# A nanobody against a bacterial DinB family protein

The target is a bacterial DinB family protein: MFKSNAVRSLVELHEVELNRFFDVWQTFRATGTALPVTADPNYASADHLGGHVMRAARNYLTWIGACVKRPVTDVDPDNETVSVAGKGRAFLDDVLAAWPRHLASLEDRELSPATYKSRWNEDYSVEQMLEHAVVHPMRHRRQLERLMQEAGHAA

The starting nanobody, numbered sequentially along its chain: QVQLVESGGGLVQAGGSLRLSCAASGRTSSLYRVGWFRQAPGKERESVAAIKWSDGTTHYADSVKGRFTISRDNSKNTVYLQMNSLKPEDTAVYYCAAIDPNNGGPFDDFDYWGQGTQVTVSS

Structure prediction before any mutation:
């Protein structure tokens, strides 16, 4: 199915980490544990944060598709974090199904060395985009686990 | 692990200039990208400018290109935003934010945020 072993591994890890994030996030919401008080709008509520993470998973896919000139047009385009959070599992499962559907045809030569500008004017290869997409939900999951542990709740 | 403190805000007439400073302290070896954001009342926070800590690569929002300059002084762990030709629409709270090297993707959160400094441009 996958033309690239590297892509297959990163897509598999992405699914694992997004599902782990979702489970921890649902527990976090249920415990009522407080998020840090910060100026970051993604931390305005648990729903803002969960929506941010799931939206980012969709956005990495659409960004890769645009860069390799195979646009992704069959995923939920919702950009409102609270709305995305409200869709929850349905939104996430749509994104997770789309990842292998659109990325199985990537070849090793498409992963690097070609680079594309991020919104911050920094160069990213497709392989780097995939790696960041995996790490992003992992970081947020670990943060939520630490916050729950500090508050005396099980993760 | 990194603290950010903004300074240099204030009241200025249209056409004037201000320089904002963002002093970083703590484990500053963890800085990858430092940026300035702003939020006007009733509006969403928007990116203004960013600088990559290691090589000085910069980015500017279209609305400030040619008027604002981001720079850094590694010896003082400080990032500056020089704001020239200020307009009333530049009125906002300006925030400094920074991201860790392990978190540097385009959709990643900024890990560290300052508390903000008010800039008010009168007509």

All structures and outcomes described here are model predictions rather than experimental results.

## CDR3 and the target's W120 and histidines

Q: Binder I99, in CDR3, has no steady contact with the target. What does I99→K do?

A: The variant ranks better and becomes the incumbent, the design to beat. K99 only grazes the target's W120, while binder W113 gains a hydrogen bond to target D40. These small changes do not clearly explain the gain.

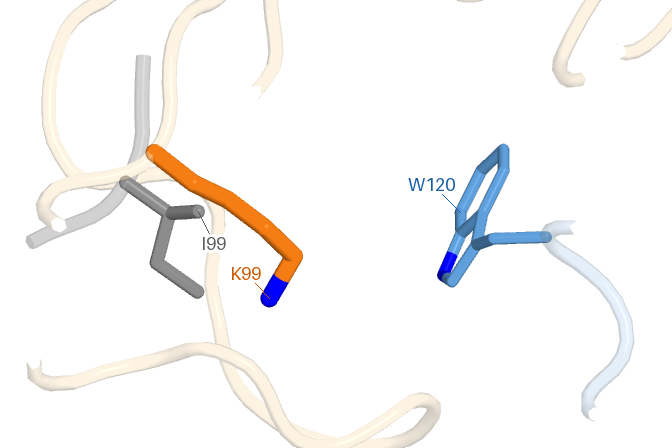
I99→K beside target W120, with the old side chain gray, the new one orange and target residues blue. Each close-up shows one of several predicted models, with close polar atoms joined by dashes; the discussion ignores those that don't recur across predictions.

Q: In CDR3, G104 hydrogen-bonds through its backbone to target Y124. D109 hydrogen-bonds to the target's N42, H52 and H140 and forms a salt bridge with R139, though it lies near the like-charged D40. How does G104→F/D109→M fare?

A: It ranks far worse. F104 rests on target H132 and M109 on D40, with the polar bonds gone. Methionine probably cannot replace a carboxylate among these partners, though either mutation could be responsible.

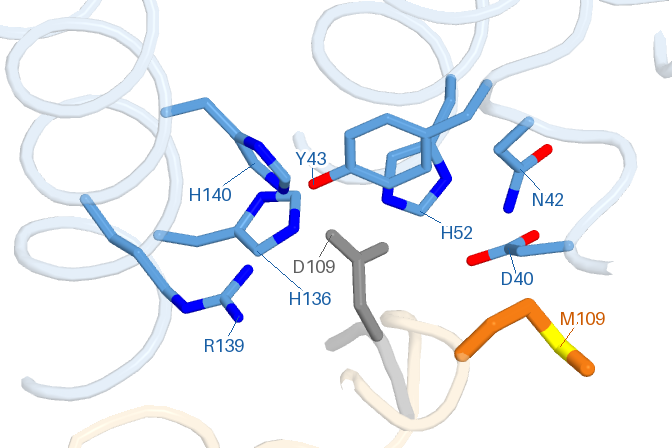
D109→M with target D40, N42, H52, R139 and H140.

Q: Binder D108 hydrogen-bonds to target Y60 and H132 and lies against H136, next to D109 and its polar network. What about D108→L/D109→Q?

A: This pair ranks far worse, and no reliable pose emerges. Stripping the loop's negative charges beside a patch of histidine and arginine is a plausible cause.

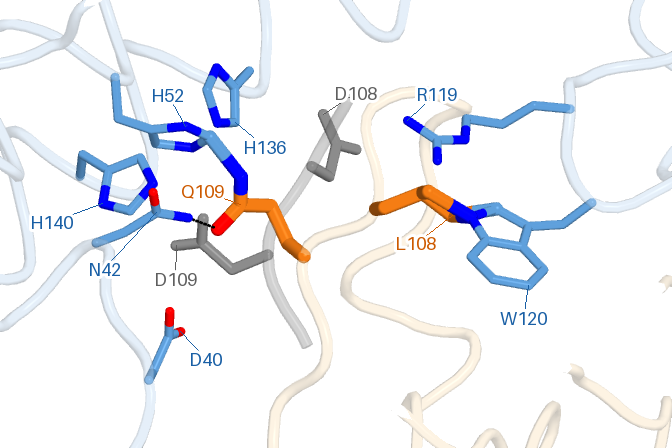
D108→L/D109→Q with target N42, H52, H136 and H140.

Q: In CDR2, H59 hydrogen-bonds to the backbone of target R119 and packs against W120. Is H59→N an improvement?

A: No, it ranks far worse. The asparagine touches target N121 instead, and CDR3 loses contact with S118 and A56. The histidine ring seems to offer reach and a flat surface that the smaller amide lacks.

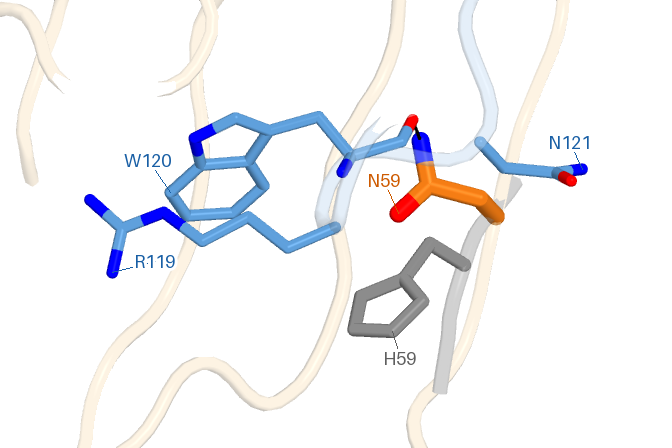
H59→N with target R119, W120 and N121.

Q: Y32, in CDR1, packs against and hydrogen-bonds to target E122, while binder G104 has its backbone bond to Y124. Where does Y32→D/G104→E land?

A: Far worse than the incumbent, with no dependable pose. The added acids may be repelled by the target's E122 and D123, but their effects cannot be separated.

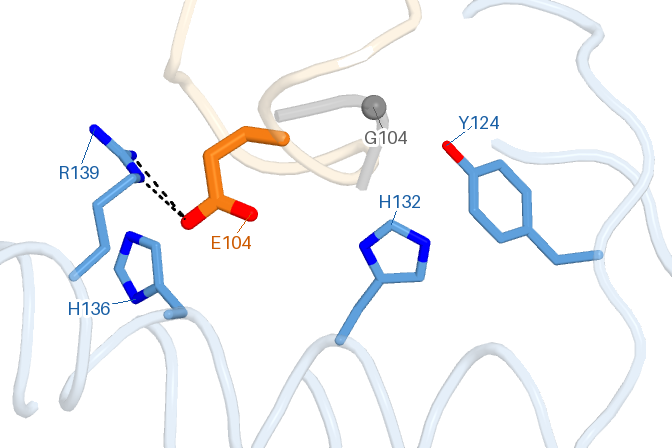
G104→E with target Y124, H132, H136 and R139.

## CDR3 and the target's helices

Q: Binder F107 sits against A56, N59, Y60 and W63 on a target helix. What follows from F107→M?

A: The ranking is about the same, so the incumbent stays. The pose shifts, placing M107 on target Y124 and H132 and binder P106 on H136. New contacts apparently offset those given up.

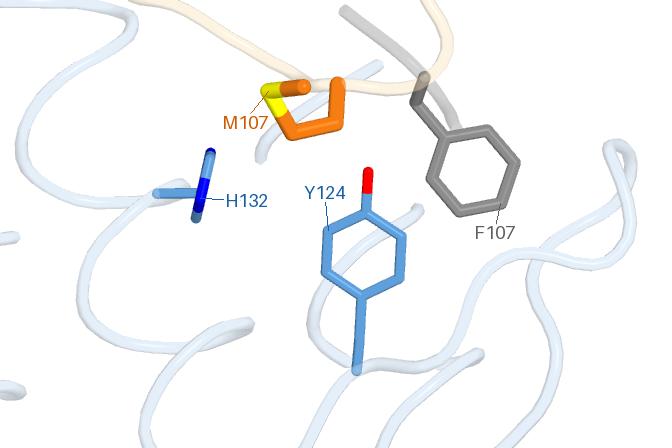
F107→M with target Y124 and H132, the old binder laid onto the new pose.

Q: Binder G104 and G105 make backbone hydrogen bonds to target Y124 and H132, respectively. How does G104→R/G105→L compare?

A: It ranks better, and both mutations are kept. R104 preserves the bond to Y124, L105 packs on the target's H132, H136 and R139, and framework E44 gains hydrogen bonds to target T81. Leucine may cover surface that glycine left bare, although the credit belongs to the pair.

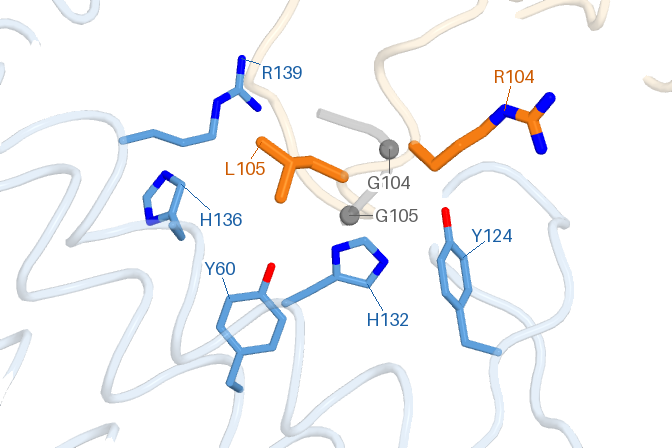
G104→R/G105→L with target Y124, H132, H136 and R139.

Q: Binder F107 now packs on target N59, Y60 and W63, and its backbone hydrogen-bonds to W120. What happens with F107→P?

A: The variant ranks worse. P107 touches the target's W63, S118 and Y124 but leaves N59 and Y60 and drops the bond to W120. Proline's short, rigid ring probably cannot cover the helix as phenylalanine does.

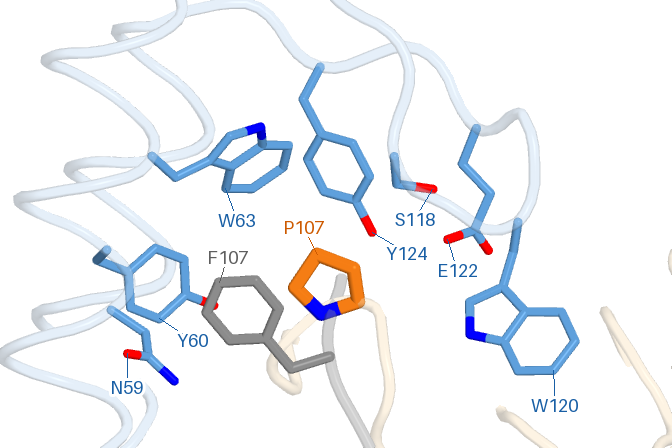
F107→P with target N59, Y60, W63, S118, W120 and Y124.

## The loops around the target's R119 to E122

Q: R33, in CDR1, packs on target W120 and E122, hydrogen-bonding to the former's backbone and forming a salt bridge with the latter. What does R33→I bring?

A: A better rank, and a new incumbent. I33 still packs on both residues, binder R104 picks up a salt bridge to E122, and binder K52 bonds to the backbone of target N121. A compact hydrophobic side chain seems sufficient here when neighbors supply the charge.

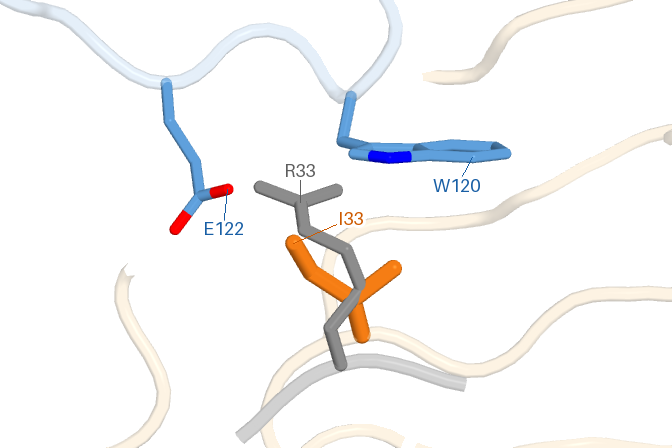
R33→I with target W120 and E122.

Q: Binder K99 now has a salt bridge to target E122, and F107 retains its contacts with N59, Y60, W63 and W120. How about K99→V/F107→V?

A: Together they rank far worse. V99 has no stable contact, and V107 reaches only target Y60. Both valines look too short for these sites, though either might account for the fall.

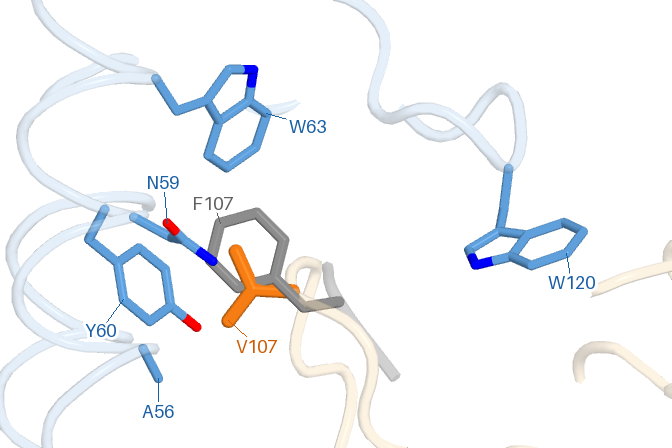
F107→V with target N59, Y60, W63 and W120.

Q: T57, in CDR2, just brushes target N121, and N102, in CDR3, makes no lasting contact. What comes of T57→S/N102→R?

A: This variant ranks better and is carried forward. S57 hydrogen-bonds to target N121, while R102 still finds no steady partner. Serine may position its hydroxyl more freely than threonine, but a contribution from the arginine cannot be excluded.

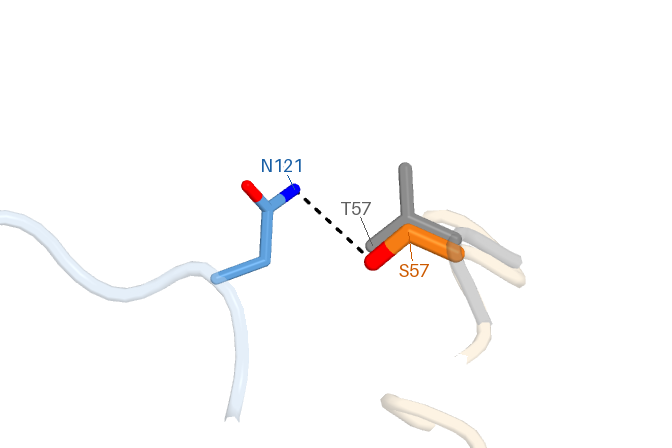
T57→S with target N121.

Q: Binder I33 lies on target W120, and D108 now forms a salt bridge with target R119. How does I33→V/D108→E do?

A: Although both mutations are conservative, the result ranks far worse. V33 still touches W120, and E108 keeps the salt bridge and adds a backbone bond to target N42. Binder F107 loses its backbone bond to W120, but the contacts hardly explain so large a drop.

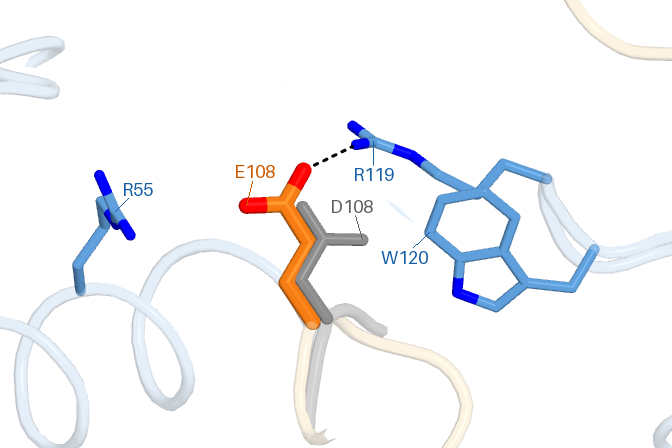
D108→E with target R55, R119 and W120.

Q: K52, in CDR2, bonds to the backbone of target N121 and both packs and forms a salt bridge with E122. Binder F107 remains on N59, Y60 and W63. What is the effect of K52→E/F107→L?

A: The design ranks far worse. E52 barely reaches N121, L107 touches only target A56 and Y60, and binder R104 loses its salt bridge to E122. Both repulsion from E122 and the loss of aromatic packing could contribute.

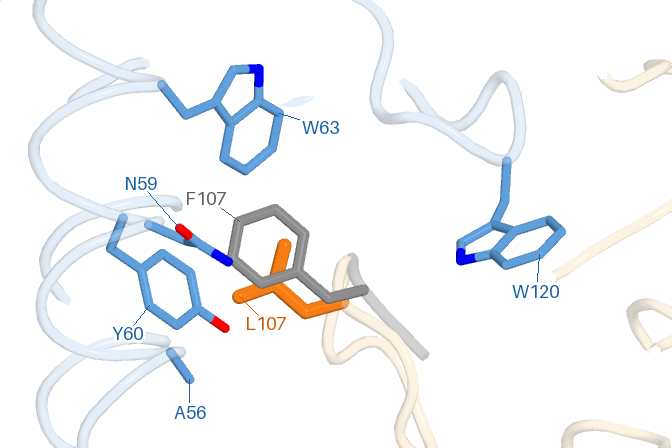
F107→L with target A56, N59, Y60, W63 and W120.

Q: Binder H59 rests on target R119, and F110, in CDR3, on W120. Where does H59→V/F110→R rank?

A: Far worse, and the pose shifts. V59 moves to target N121, as the asparagine did earlier, and R110 lies against the like-charged R139. Losing both rings probably loosens the hold on R119 and W120, and repulsion may add to the cost.

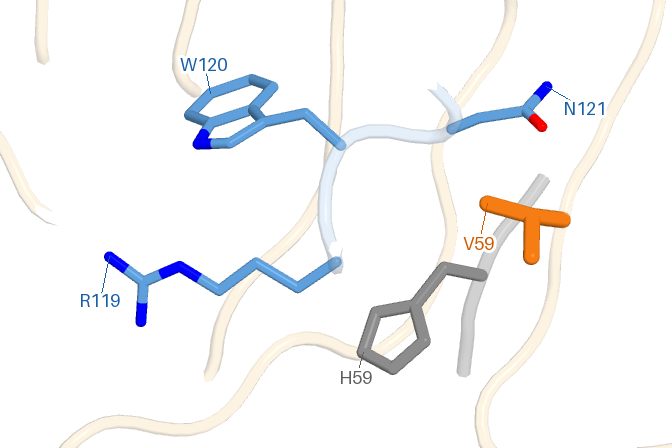
H59→V with target R119, W120 and N121.

## CDR1 and CDR3 across the target's strands and helices

Q: Binder Y32 packs on and hydrogen-bonds to target E122, while D109 now bonds to target H52 and H136. What does Y32→R/D109→A yield?

A: It ranks worse. R32 forms a salt bridge with E122, but binder K52 loses its own, and A109 has no steady contact. One bridge seems merely to replace another, leaving the lost histidine bonds uncompensated.

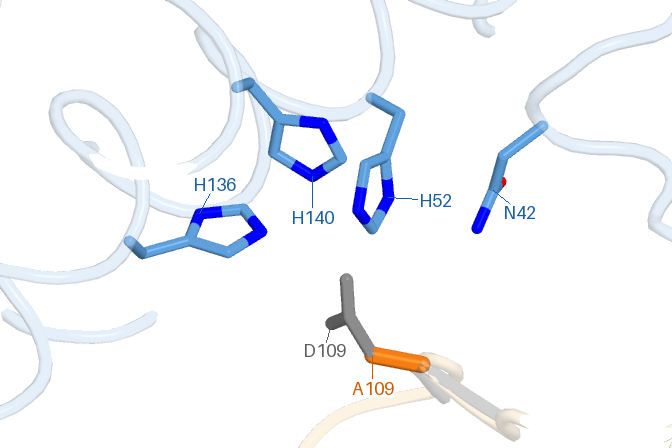
D109→A with target N42, H52, H136 and H140.

Q: Binder Y32 again starts against target E122, and L105 packs on target H132 and H136. How does Y32→Q/L105→F turn out?

A: Ranking better, it becomes the incumbent. Q32 keeps a hydrogen bond to E122, and F105 lies across the target's V135, H136 and R139. Binder R104 adds contacts with target D123 and Y124, though K52 lets go of E122. The broad ring may suit this helix surface, but neither mutation is tested alone.

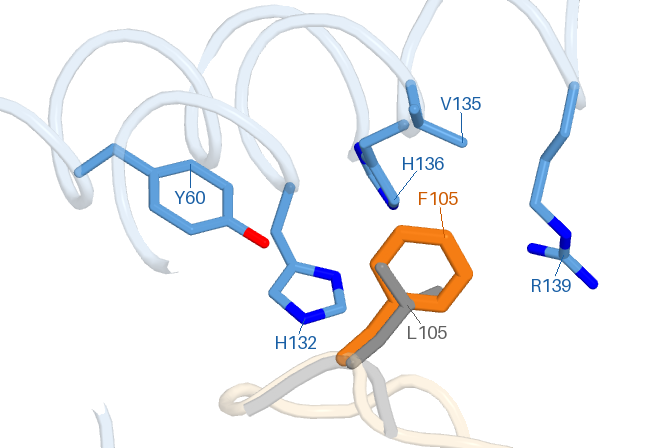
L105→F with target H132, V135, H136 and R139.

Q: Binder K99 and F110 both pack against target W120. What does K99→H/F110→V do?

A: The variant ranks far worse. H99 stays on W120 and hydrogen-bonds to target E122, while binder Q32 loses its bond there. V110 only skims the target's R119 and W120, so the missing phenyl ring is a likely, though unproven, cause.

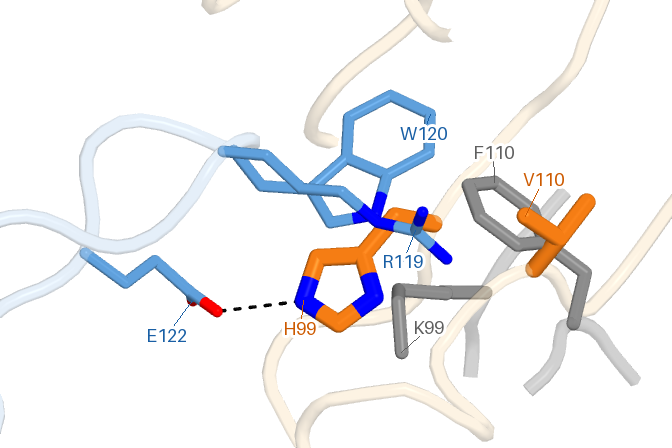
K99→H/F110→V with target R119, W120 and E122.

## The complete interface

The best design overall carries Y32→Q/R33→I/T57→S/I99→K/N102→R/G104→R/G105→F. It ranks far better than the start, and its predicted interface is confident.

Its sequence is: QVQLVESGGGLVQAGGSLRLSCAASGRTSSLQIVGWFRQAPGKERESVAAIKWSDGSTHYADSVKGRFTISRDNSKNTVYLQMNSLKPEDTAVYYCAAKDPRNRFPFDDFDYWGQGTQVTVSS

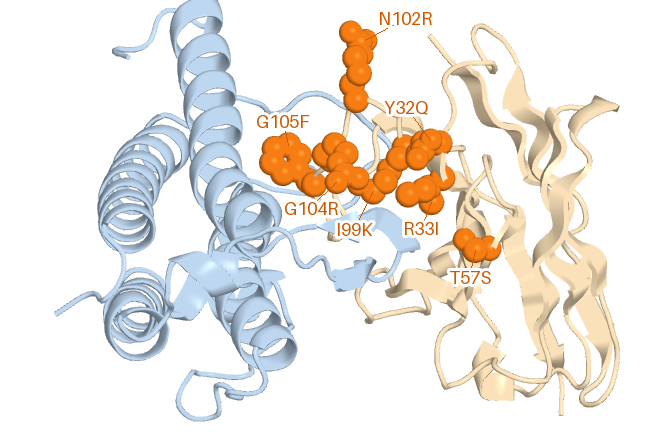
The whole final complex, with the target pale blue, the binder pale orange and side chains that differ from the start as orange spheres.

The predictions favor surrounding the target's W120 with binder I33, A50, H59, K99 and F110, keeping the rings at 59 and 110. Along the target's N121 to Y124, they favor hydrogen-bond donors and positive charge: binder Q32, K52, S57 and R104.

On the target's helices, the favored side chains are large and hydrophobic: binder F105 against V135, H136 and R139, and F107, alongside P106, against Y60 and W63. Methionine at 107 only draws level, in a shifted pose. Aspartates are preferred at binder 108, facing target R119, and at 109, facing target H52 and H136. Framework E44, R45 and W113 complete the interface on the target's loops.

The predictions argue against adding acids near target E122, replacing either aspartate, shrinking the binder's rings at 59, 107 and 110, or placing proline at 107. Many of these warnings rest on paired mutations, so they are less certain for any single position.